Designing a minibinder against Tropheryma whipplei 6-phosphogluconolactonase

Exposed backbone is awkward to bind, because its amides and carbonyls give up water only for well-aligned hydrogen bonds, and the side chains alongside must fit without spoiling that alignment. This site on 6-phosphogluconolactonase from Tropheryma whipplei posed that problem for a 64-residue minibinder, offering a strand and an N-terminal segment flanked by both greasy and charged residues. Everything said here about structures and binding outcomes was computed, not measured.

Target sequence: MRAFPNKSLLVEEVANRFLLTLENVLQKKASAHVGLEGGTMSELTLSRIAMYAARAKVIWNRVHFWWSDERYLPDGNSHRNYEQAKRCLFSRVKVPEGNIHQIPFIPGDINLAVRRYSDELERLSQDNGKVPEFDILFLGMGPDGHTASLFPNMSHPNVSVVPVFNAPKPPPERISMTLGAINSANRIWVQLSGLEKAKPLKSALEGADVLELPIAGV

Starting binder: MRTRTFRFPYVDDDGRRRVLTIRVHPDLSVTVDYKPREGHRLEDVLANVDPETGEPMATLEFKK

Folding the sequences together gives this model.
Amino acid sequence: MRAFPNKSLLVEEVANRFLLTLENVLQKKASAHVGLEGGTMSELTLSRIAMYAARAKVIWNRVHFWWSDERYLPDGNSHRNYEQAKRCLFSRVKVPEGNIHQIPFIPGDINLAVRRYSDELERLSQDNGKVPEFDILFLGMGPDGHTASLFPNMSHPNVSVVPVFNAPKPPPERISMTLGAINSANRIWVQLSGLEKAKPLKSALEGADVLELPIAGV
Amino acid sequence: MRTRTFRFPYVDDDGRRRVLTIRVHPDLSVTVDYKPREGHRLEDVLANVDPETGEPMATLEFKK
Repeated sequence: MRAFPNKSLLVEEVANRFLLTLENVLQKKASAHVGLEGGTMSELTLSRIAMYAARAKVIWNRVHFWWSDERYLPDGNSHRNYEQAKRCLFSRVKVPEGNIHQIPFIPGDINLAVRRYSDELERLSQDNGKVPEFDILFLGMGPDGHTASLFPNMSHPNVSVVPVFNAPKPPPERISMTLGAINSANRIWVQLSGLEKAKPLKSALEGADVLELPIAGV
Repeated sequence: MRTRTFRFPYVDDDGRRRVLTIRVHPDLSVTVDYKPREGHRLEDVLANVDPETGEPMATLEFKK
């Protein structure tokens, strides 16, 4: 447990832990699986990982990247979480295109996009699972206690991936992994910024109702 | 500026009530009072307060 005198040192520690964790995983497994998020903390963390990548012993050809959620927007839209990761990480670190598993956008057919992402997750799962064994899964949390695109007072079927409608922040349509899929990860790293996150985090750690506060299910 | 205290109560895997306490002192140093136990999902906390904006930041590691 550590305190850092500035943001840069905190981000540096997260990046170094990420790279060291992947080195250790790849000593034991043929592949590593990473789930990404989006937003301000994700931008800082991914950029720092890219900066330190050259000195790490990570075999990037054996690392797979996924997203816990995505804004249901056309390819190339700057608000897609993929575009952030492309700019911050994939433009600077050589990851095979086949290892970058974007949540698809299919105009007019969000349910087909959900099915395609679910099928891809299952195709690369271990031992007939529904999702890969995530070695590291990044998450954020909103001030309302949402995580991924799992918002308060929205229920989901018992599946790995769901469409989301009427999200309280634009865009209204999202595709999200469920808590069941998220909680299968070996390591979940929740990245928070801002004082407004303190109260929902406190409530979640106290055992708040998951329907009202989705982060409490992590 | 006075020391600001953030308390995060939680229940560990043994069913015991625990409190994660983060203190931000006037010199912007940070004290974290957290002791992970075997089987507890919240493994570690990395924390900072931005010295220019006063914004807190954290990364919480949960383990299976």

At the start, binder strand 4 paired with the backbone of target R2 and F4, while strand 5 ran along target I188 to G194. Each variant was made from the best design so far, called the reference, and compared with it. All mutations were in the binder.

Variant 1. F8V and T59D changed a strand 1 ring lying against target A198 and K202 and a strand 5 threonine touching target V14. Judged against the reference, the pair conferred diminished predicted binding and was dropped. The variant could not be placed reliably on the target. A carboxylate beside a hydrophobic residue may have been costly, but so may the loss of the ring.

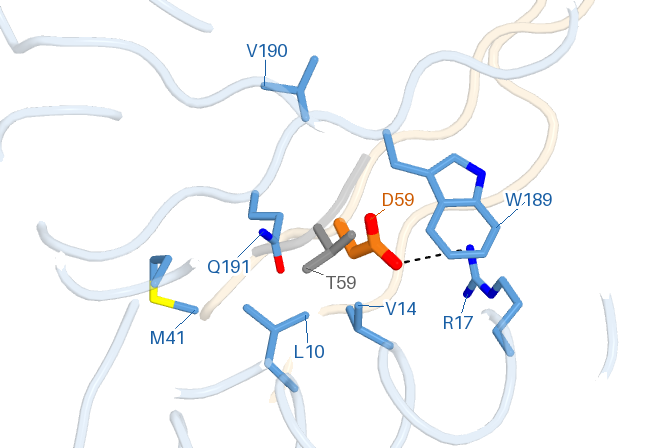
T59D near target V14, W189 and Q191, with the old side chain gray, the new one orange and target residues blue. Only one of the repeated predictions is pictured each time, with dashes for its possible hydrogen bonds; the text follows the consensus of the predictions, so the two can differ.

Variant 2. K63E and K64R altered the binder's tail, where K63 sat near the like charge of target R187 and K64 hydrogen-bonded to the backbone of target S184 and N186. Given these mutations, the variant was expected to fall short of the reference in binding, and it was set aside. No dependable pose emerged, so contacts could not explain why a pair including a seemingly sensible charge reversal lost.

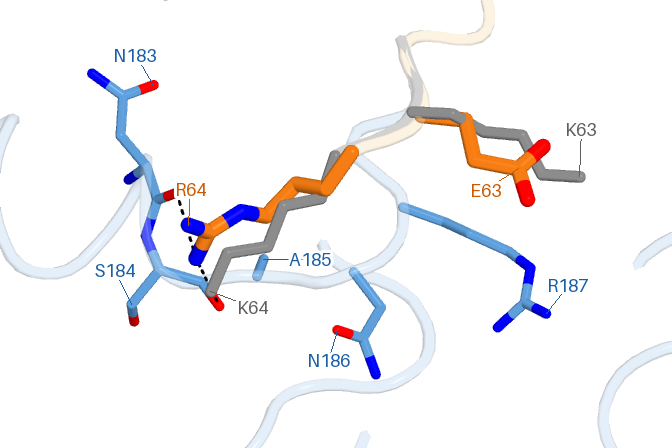
K63E and K64R beside target S184, N186 and R187.

Variant 3. Binder D44 formed a salt bridge with target R17 and a hydrogen bond to the M1 backbone, while binder F62 paired with the backbone of target I188 and rested on V190. D44W with F62D: a worse predicted binder, not kept. Its placement was uncertain. Removing a salt bridge and putting a charge against a nonpolar surface were both plausible causes.

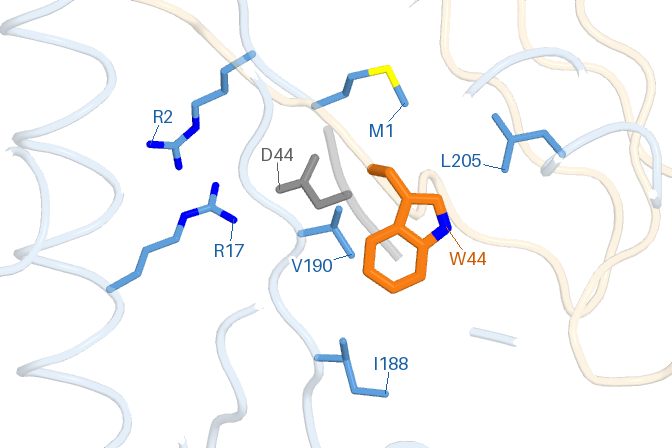
D44W, with the variant laid onto the earlier design's pose, near target M1, R2 and R17.

Variant 4. L46W and A47V enlarged neighbors on strand 4. Binder L46 had touched target R2, F4, E13 and R17, and binder A47 had paired with the backbone of target R2 and F4. The mutations seemed to enhance predicted affinity greatly, and this became the reference. W46 lay against target F4, R17 and W189, while V47 kept the pairing and added contact with target A3. The broad indole probably helped by spanning the target's N-terminal segment, helix and strand, and valine suits a strand, but neither mutation was tested alone.

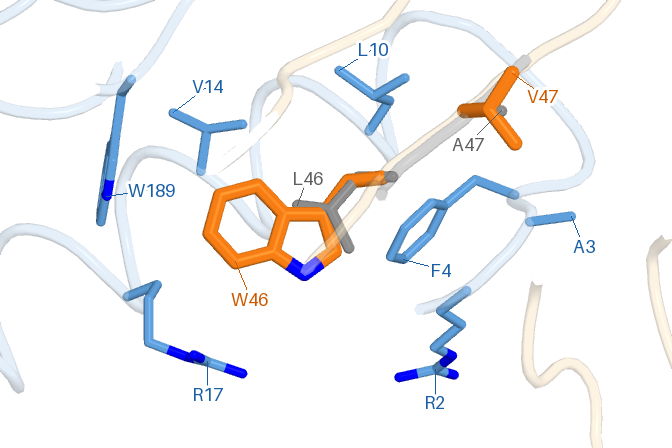
L46W and A47V among target R2, A3, F4, R17 and W189.

Variant 5. P56L replaced a strand 5 proline that touched target G194 and L195 and made a backbone hydrogen bond with G194. Judged against the reference, it conferred much improved predicted binding and was carried forward. L56 kept that bond and the pose shifted: binder R2 and R4 gained salt bridges to target E196, and the backbone of binder T5 hydrogen-bonded to it. Binder Y10 left target K199 and K202. Since the leucine added no packing of its own, the benefit may have come from releasing proline's backbone constraint.

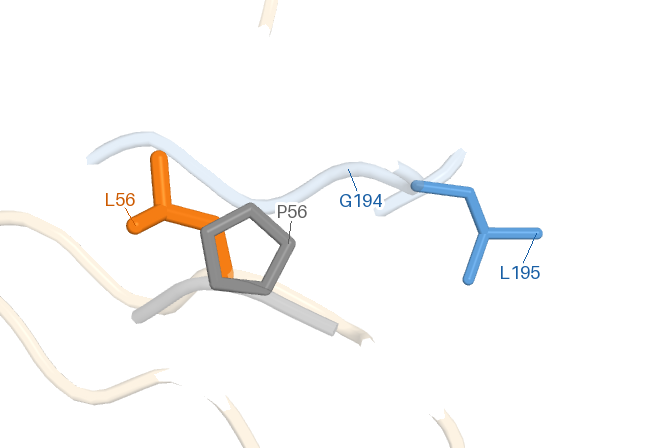
P56L beside target G194 and L195.

Variant 6. N48L changed a strand 4 asparagine that hydrogen-bonded to the backbone of target F4 and K7 and touched N6 and L10. Given N48L, the variant was expected to bind less well than the reference, so asparagine stayed. Leucine touched target P5, N6 and K7 without hydrogen bonding, and the pose shifted, separating binder R2, R4 and T5 from target E196. A hydrocarbon side chain likely left the target's backbone groups without a partner.

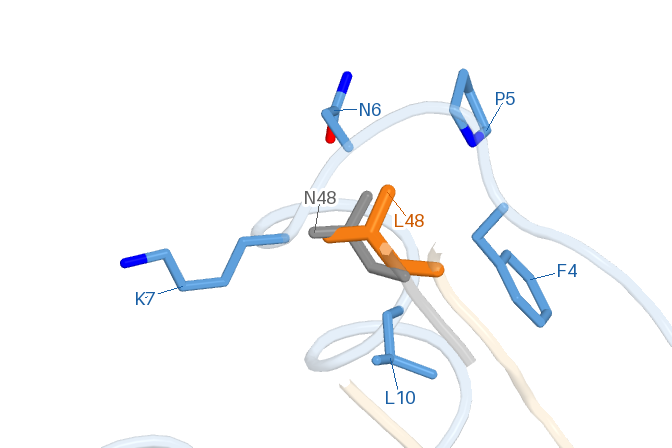
N48L near target F4, P5, N6, K7 and L10.

Variant 7. At opposite ends of strand 5, binder E55 lay against target G194 and L195, and binder F62 still met target I188 and V190. E55P with F62H: a far worse predicted binder, discarded. There was no trustworthy pose to inspect. Proline could have distorted the strand, and histidine could have been too polar for its hydrophobic neighbors.

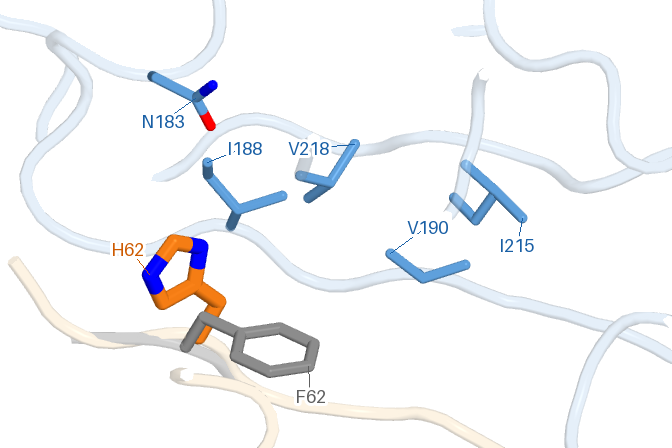
F62H near target I188, V190, I215 and V218.

Variant 8. D12M changed a residue with no steady target contact, and V47I enlarged the valine that touched target A3 and paired with R2 and F4. Together they seemed to diminish predicted affinity and were not retained. M12 only grazed target K199, and I47 made the same contacts as valine, but the pose shifted and binder R2, R4 and T5 lost their links to target E196. That loss may explain the result, though either mutation could have caused it.

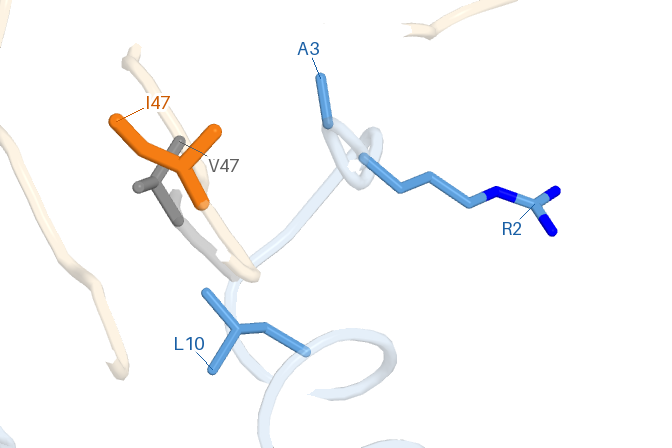
V47I beside target R2, A3 and L10.

Variant 9. F62L replaced the phenylalanine that rested on target V190 and paired with the I188 backbone. Judged against the reference, it conferred improved predicted binding, making this the new reference. L62 preserved those interactions and also nestled against target I188. A smaller, branched hydrophobe apparently fitted this surface better than a flat ring. A need for nonpolar character would also agree with the aspartate and histidine variants, although both carried another mutation.

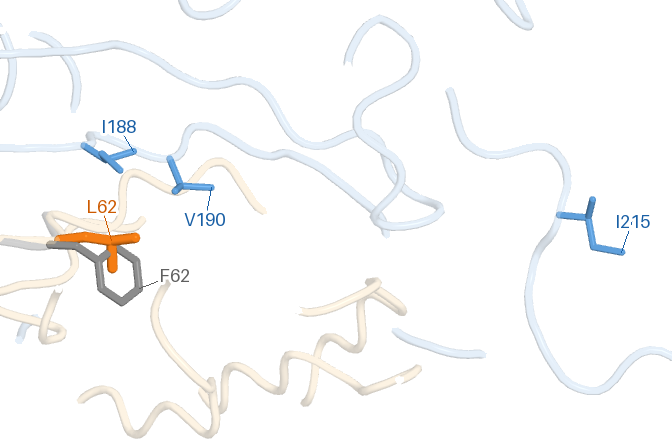
F62L with target I188, V190 and I215.

Variant 10. L42H and E55F changed a strand 4 leucine touching target M1 and the glutamate lying along target S193, G194 and L195. Given both, the variant was expected to fall far short of the reference in binding, and it was dropped. In a shifted pose, H42 met target L205 instead, F55 lacked the contact with target L195, and the salt bridges to target E196 disappeared. The rearrangement was probably costly, but it could not be assigned to either mutation.

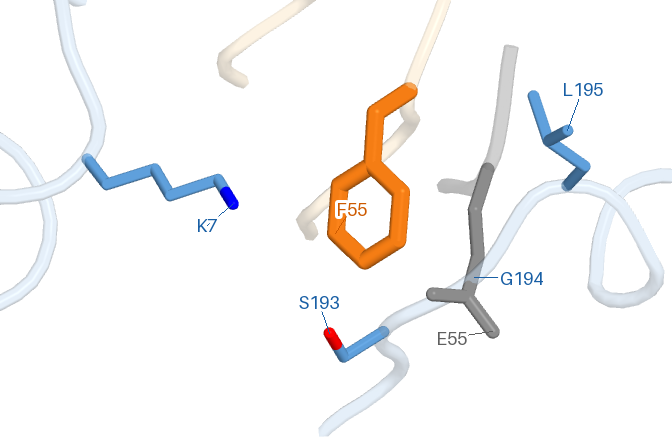
E55F near target K7, S193, G194 and L195.

Variant 11. Binder N48 was still hydrogen-bonded to the backbone of target F4 and K7. N48E: essentially no change in predicted binding, so the reference stood. Glutamate touched target N6, K7 and L10 and kept a hydrogen bond to the K7 backbone, while binder D50 gained a salt bridge to that lysine. Taken with N48L, this suggested that hydrogen bonding mattered more here than the exact side chain.

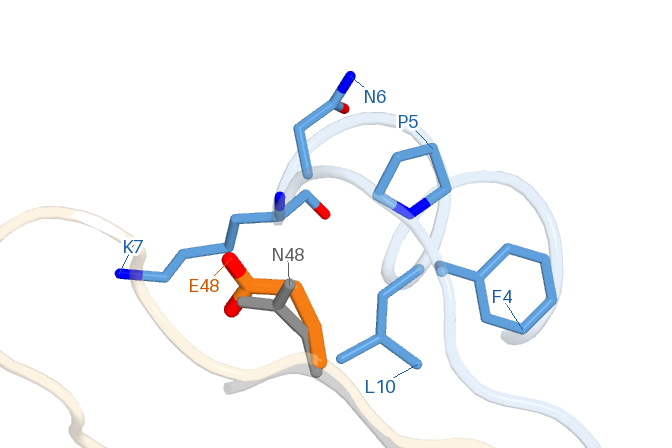
N48E near target F4, N6, K7 and L10.

Variant 12. F6L and E61D shrank a ring touching target L195 and E196 and a glutamate hydrogen-bonded to target W189. They seemed to leave predicted affinity intact and were not adopted. L6 touched target G194, and D61 kept the bond to target W189 while adding a salt bridge with R187. Losses elsewhere, including binder L42 against target M1, may have offset the gains.

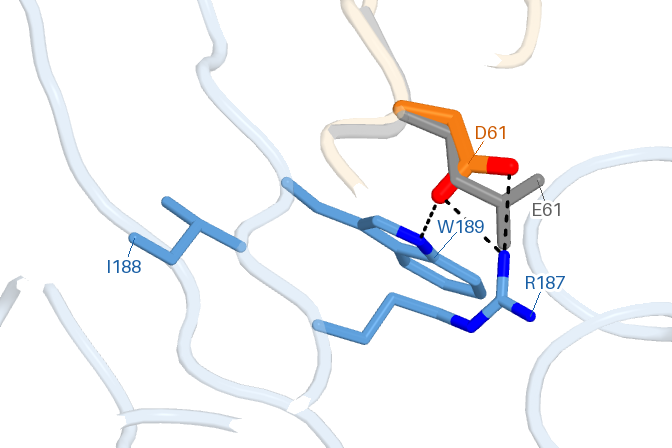
E61D beside target R187, I188 and W189.

Variant 13. R7A removed an arginine that only brushed target P143, and R37F replaced a loop arginine that lay against target L139 and I188 and hydrogen-bonded to N183. Judged against the reference, the pair conferred no real change in predicted binding and was left behind. A7 skimmed target K197, while F37 added contact with target L179 and I182 but lost the hydrogen bond. Wider nonpolar contact may simply have balanced the lost polar one.

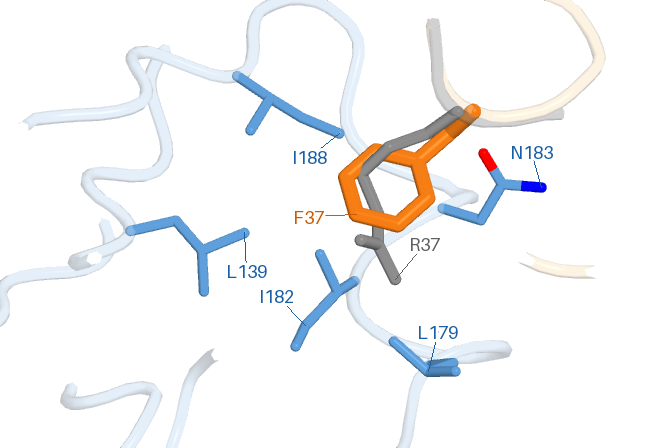
R37F among target L139, L179, I182, N183 and I188.

Variant 14. H40M changed a loop histidine that touched target N183 and I188 and hydrogen-bonded to the A185 backbone. Given H40M, the variant was expected to roughly equal the reference in binding, and histidine stayed. Methionine retained only the contact with target I188, which suggested that the histidine's polar interactions contributed little net benefit.

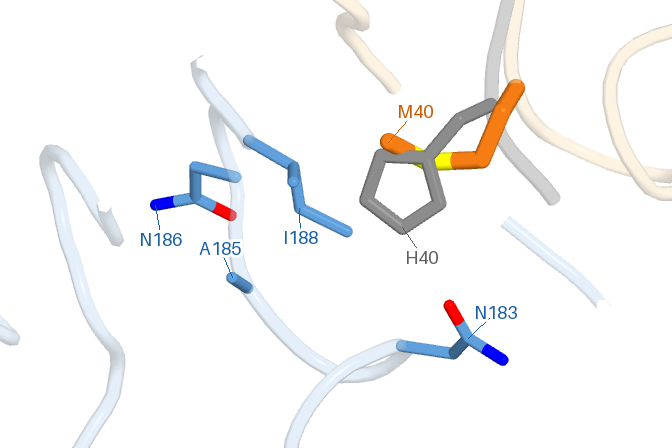
H40M near target N183, A185, N186 and I188.

Variant 15. Binder D13, in a loop, hydrogen-bonded to target N183. D13E: about the same predicted binding, with the reference unchanged. The longer glutamate had no steady partner, while binder R7 gained contacts with target K197 and K199. The original bond was presumably either worth little in competition with water or compensated elsewhere.

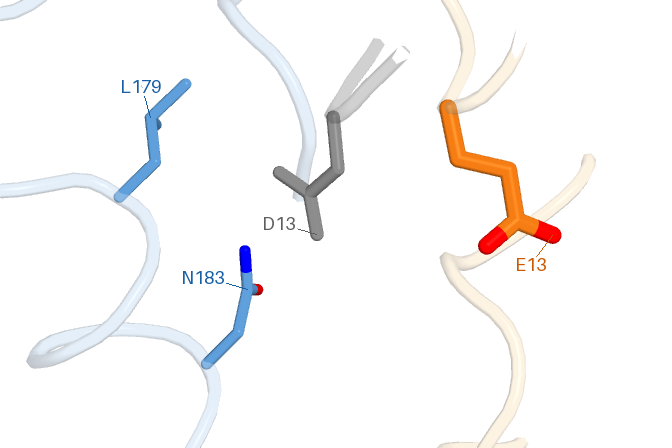
D13E near target L179 and N183.

Variant 16. A58T enlarged a strand 5 alanine that both touched target L192 and paired with its backbone. It seemed to diminish predicted affinity and was rejected. Threonine kept the same interactions, so the contacts did not explain the result. A branched, partly polar side chain may have been harder to accommodate than a methyl group.

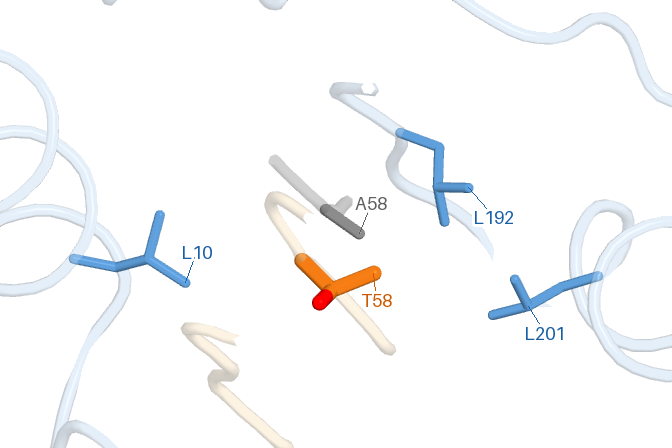
A58T with target L10, L192 and L201.

The best design overall was variant 9, carrying L46W, A47V, P56L and F62L. Its predicted binding was far better than that of the starting binder, and its interface was modelled with confidence.

Final binder: MRTRTFRFPYVDDDGRRRVLTIRVHPDLSVTVDYKPREGHRLEDVWVNVDPETGELMATLELKK

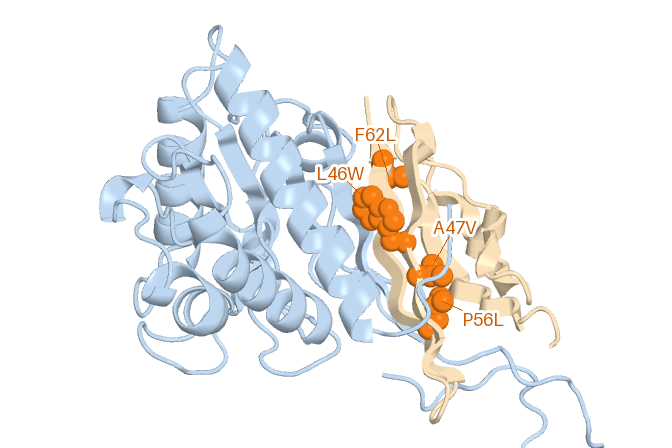
The whole final complex, with the target pale blue, the binder pale orange and side chains that differ from the start as orange spheres.

The predictions favored a binder that paired strand 4 with the target's N-terminal segment and strand 5, through positions 56, 58, 60 and 62, with target G194, L192, V190 and I188. On strand 4, they favored tryptophan at 46 together with valine at 47, covering target A3, F4, R17 and W189, and a hydrogen-bonding residue at 48, either asparagine or glutamate. On strand 5, they preferred leucine to proline at 56, alanine to threonine at 58, and leucine to phenylalanine at 62. The favored pose also brought binder R2 and R4 onto target E196, whereas binder loop positions 13, 37 and 40 tolerated the substitutions tried.

The clearest things to avoid, by these predictions, were a purely hydrophobic residue at 48, proline at 56 and threonine at 58. Paired mutations gave less certain warnings against polar residues at 62, proline or phenylalanine at 55, aspartate at 59, and changes that pulled the binder's N-terminal arginines away from target E196.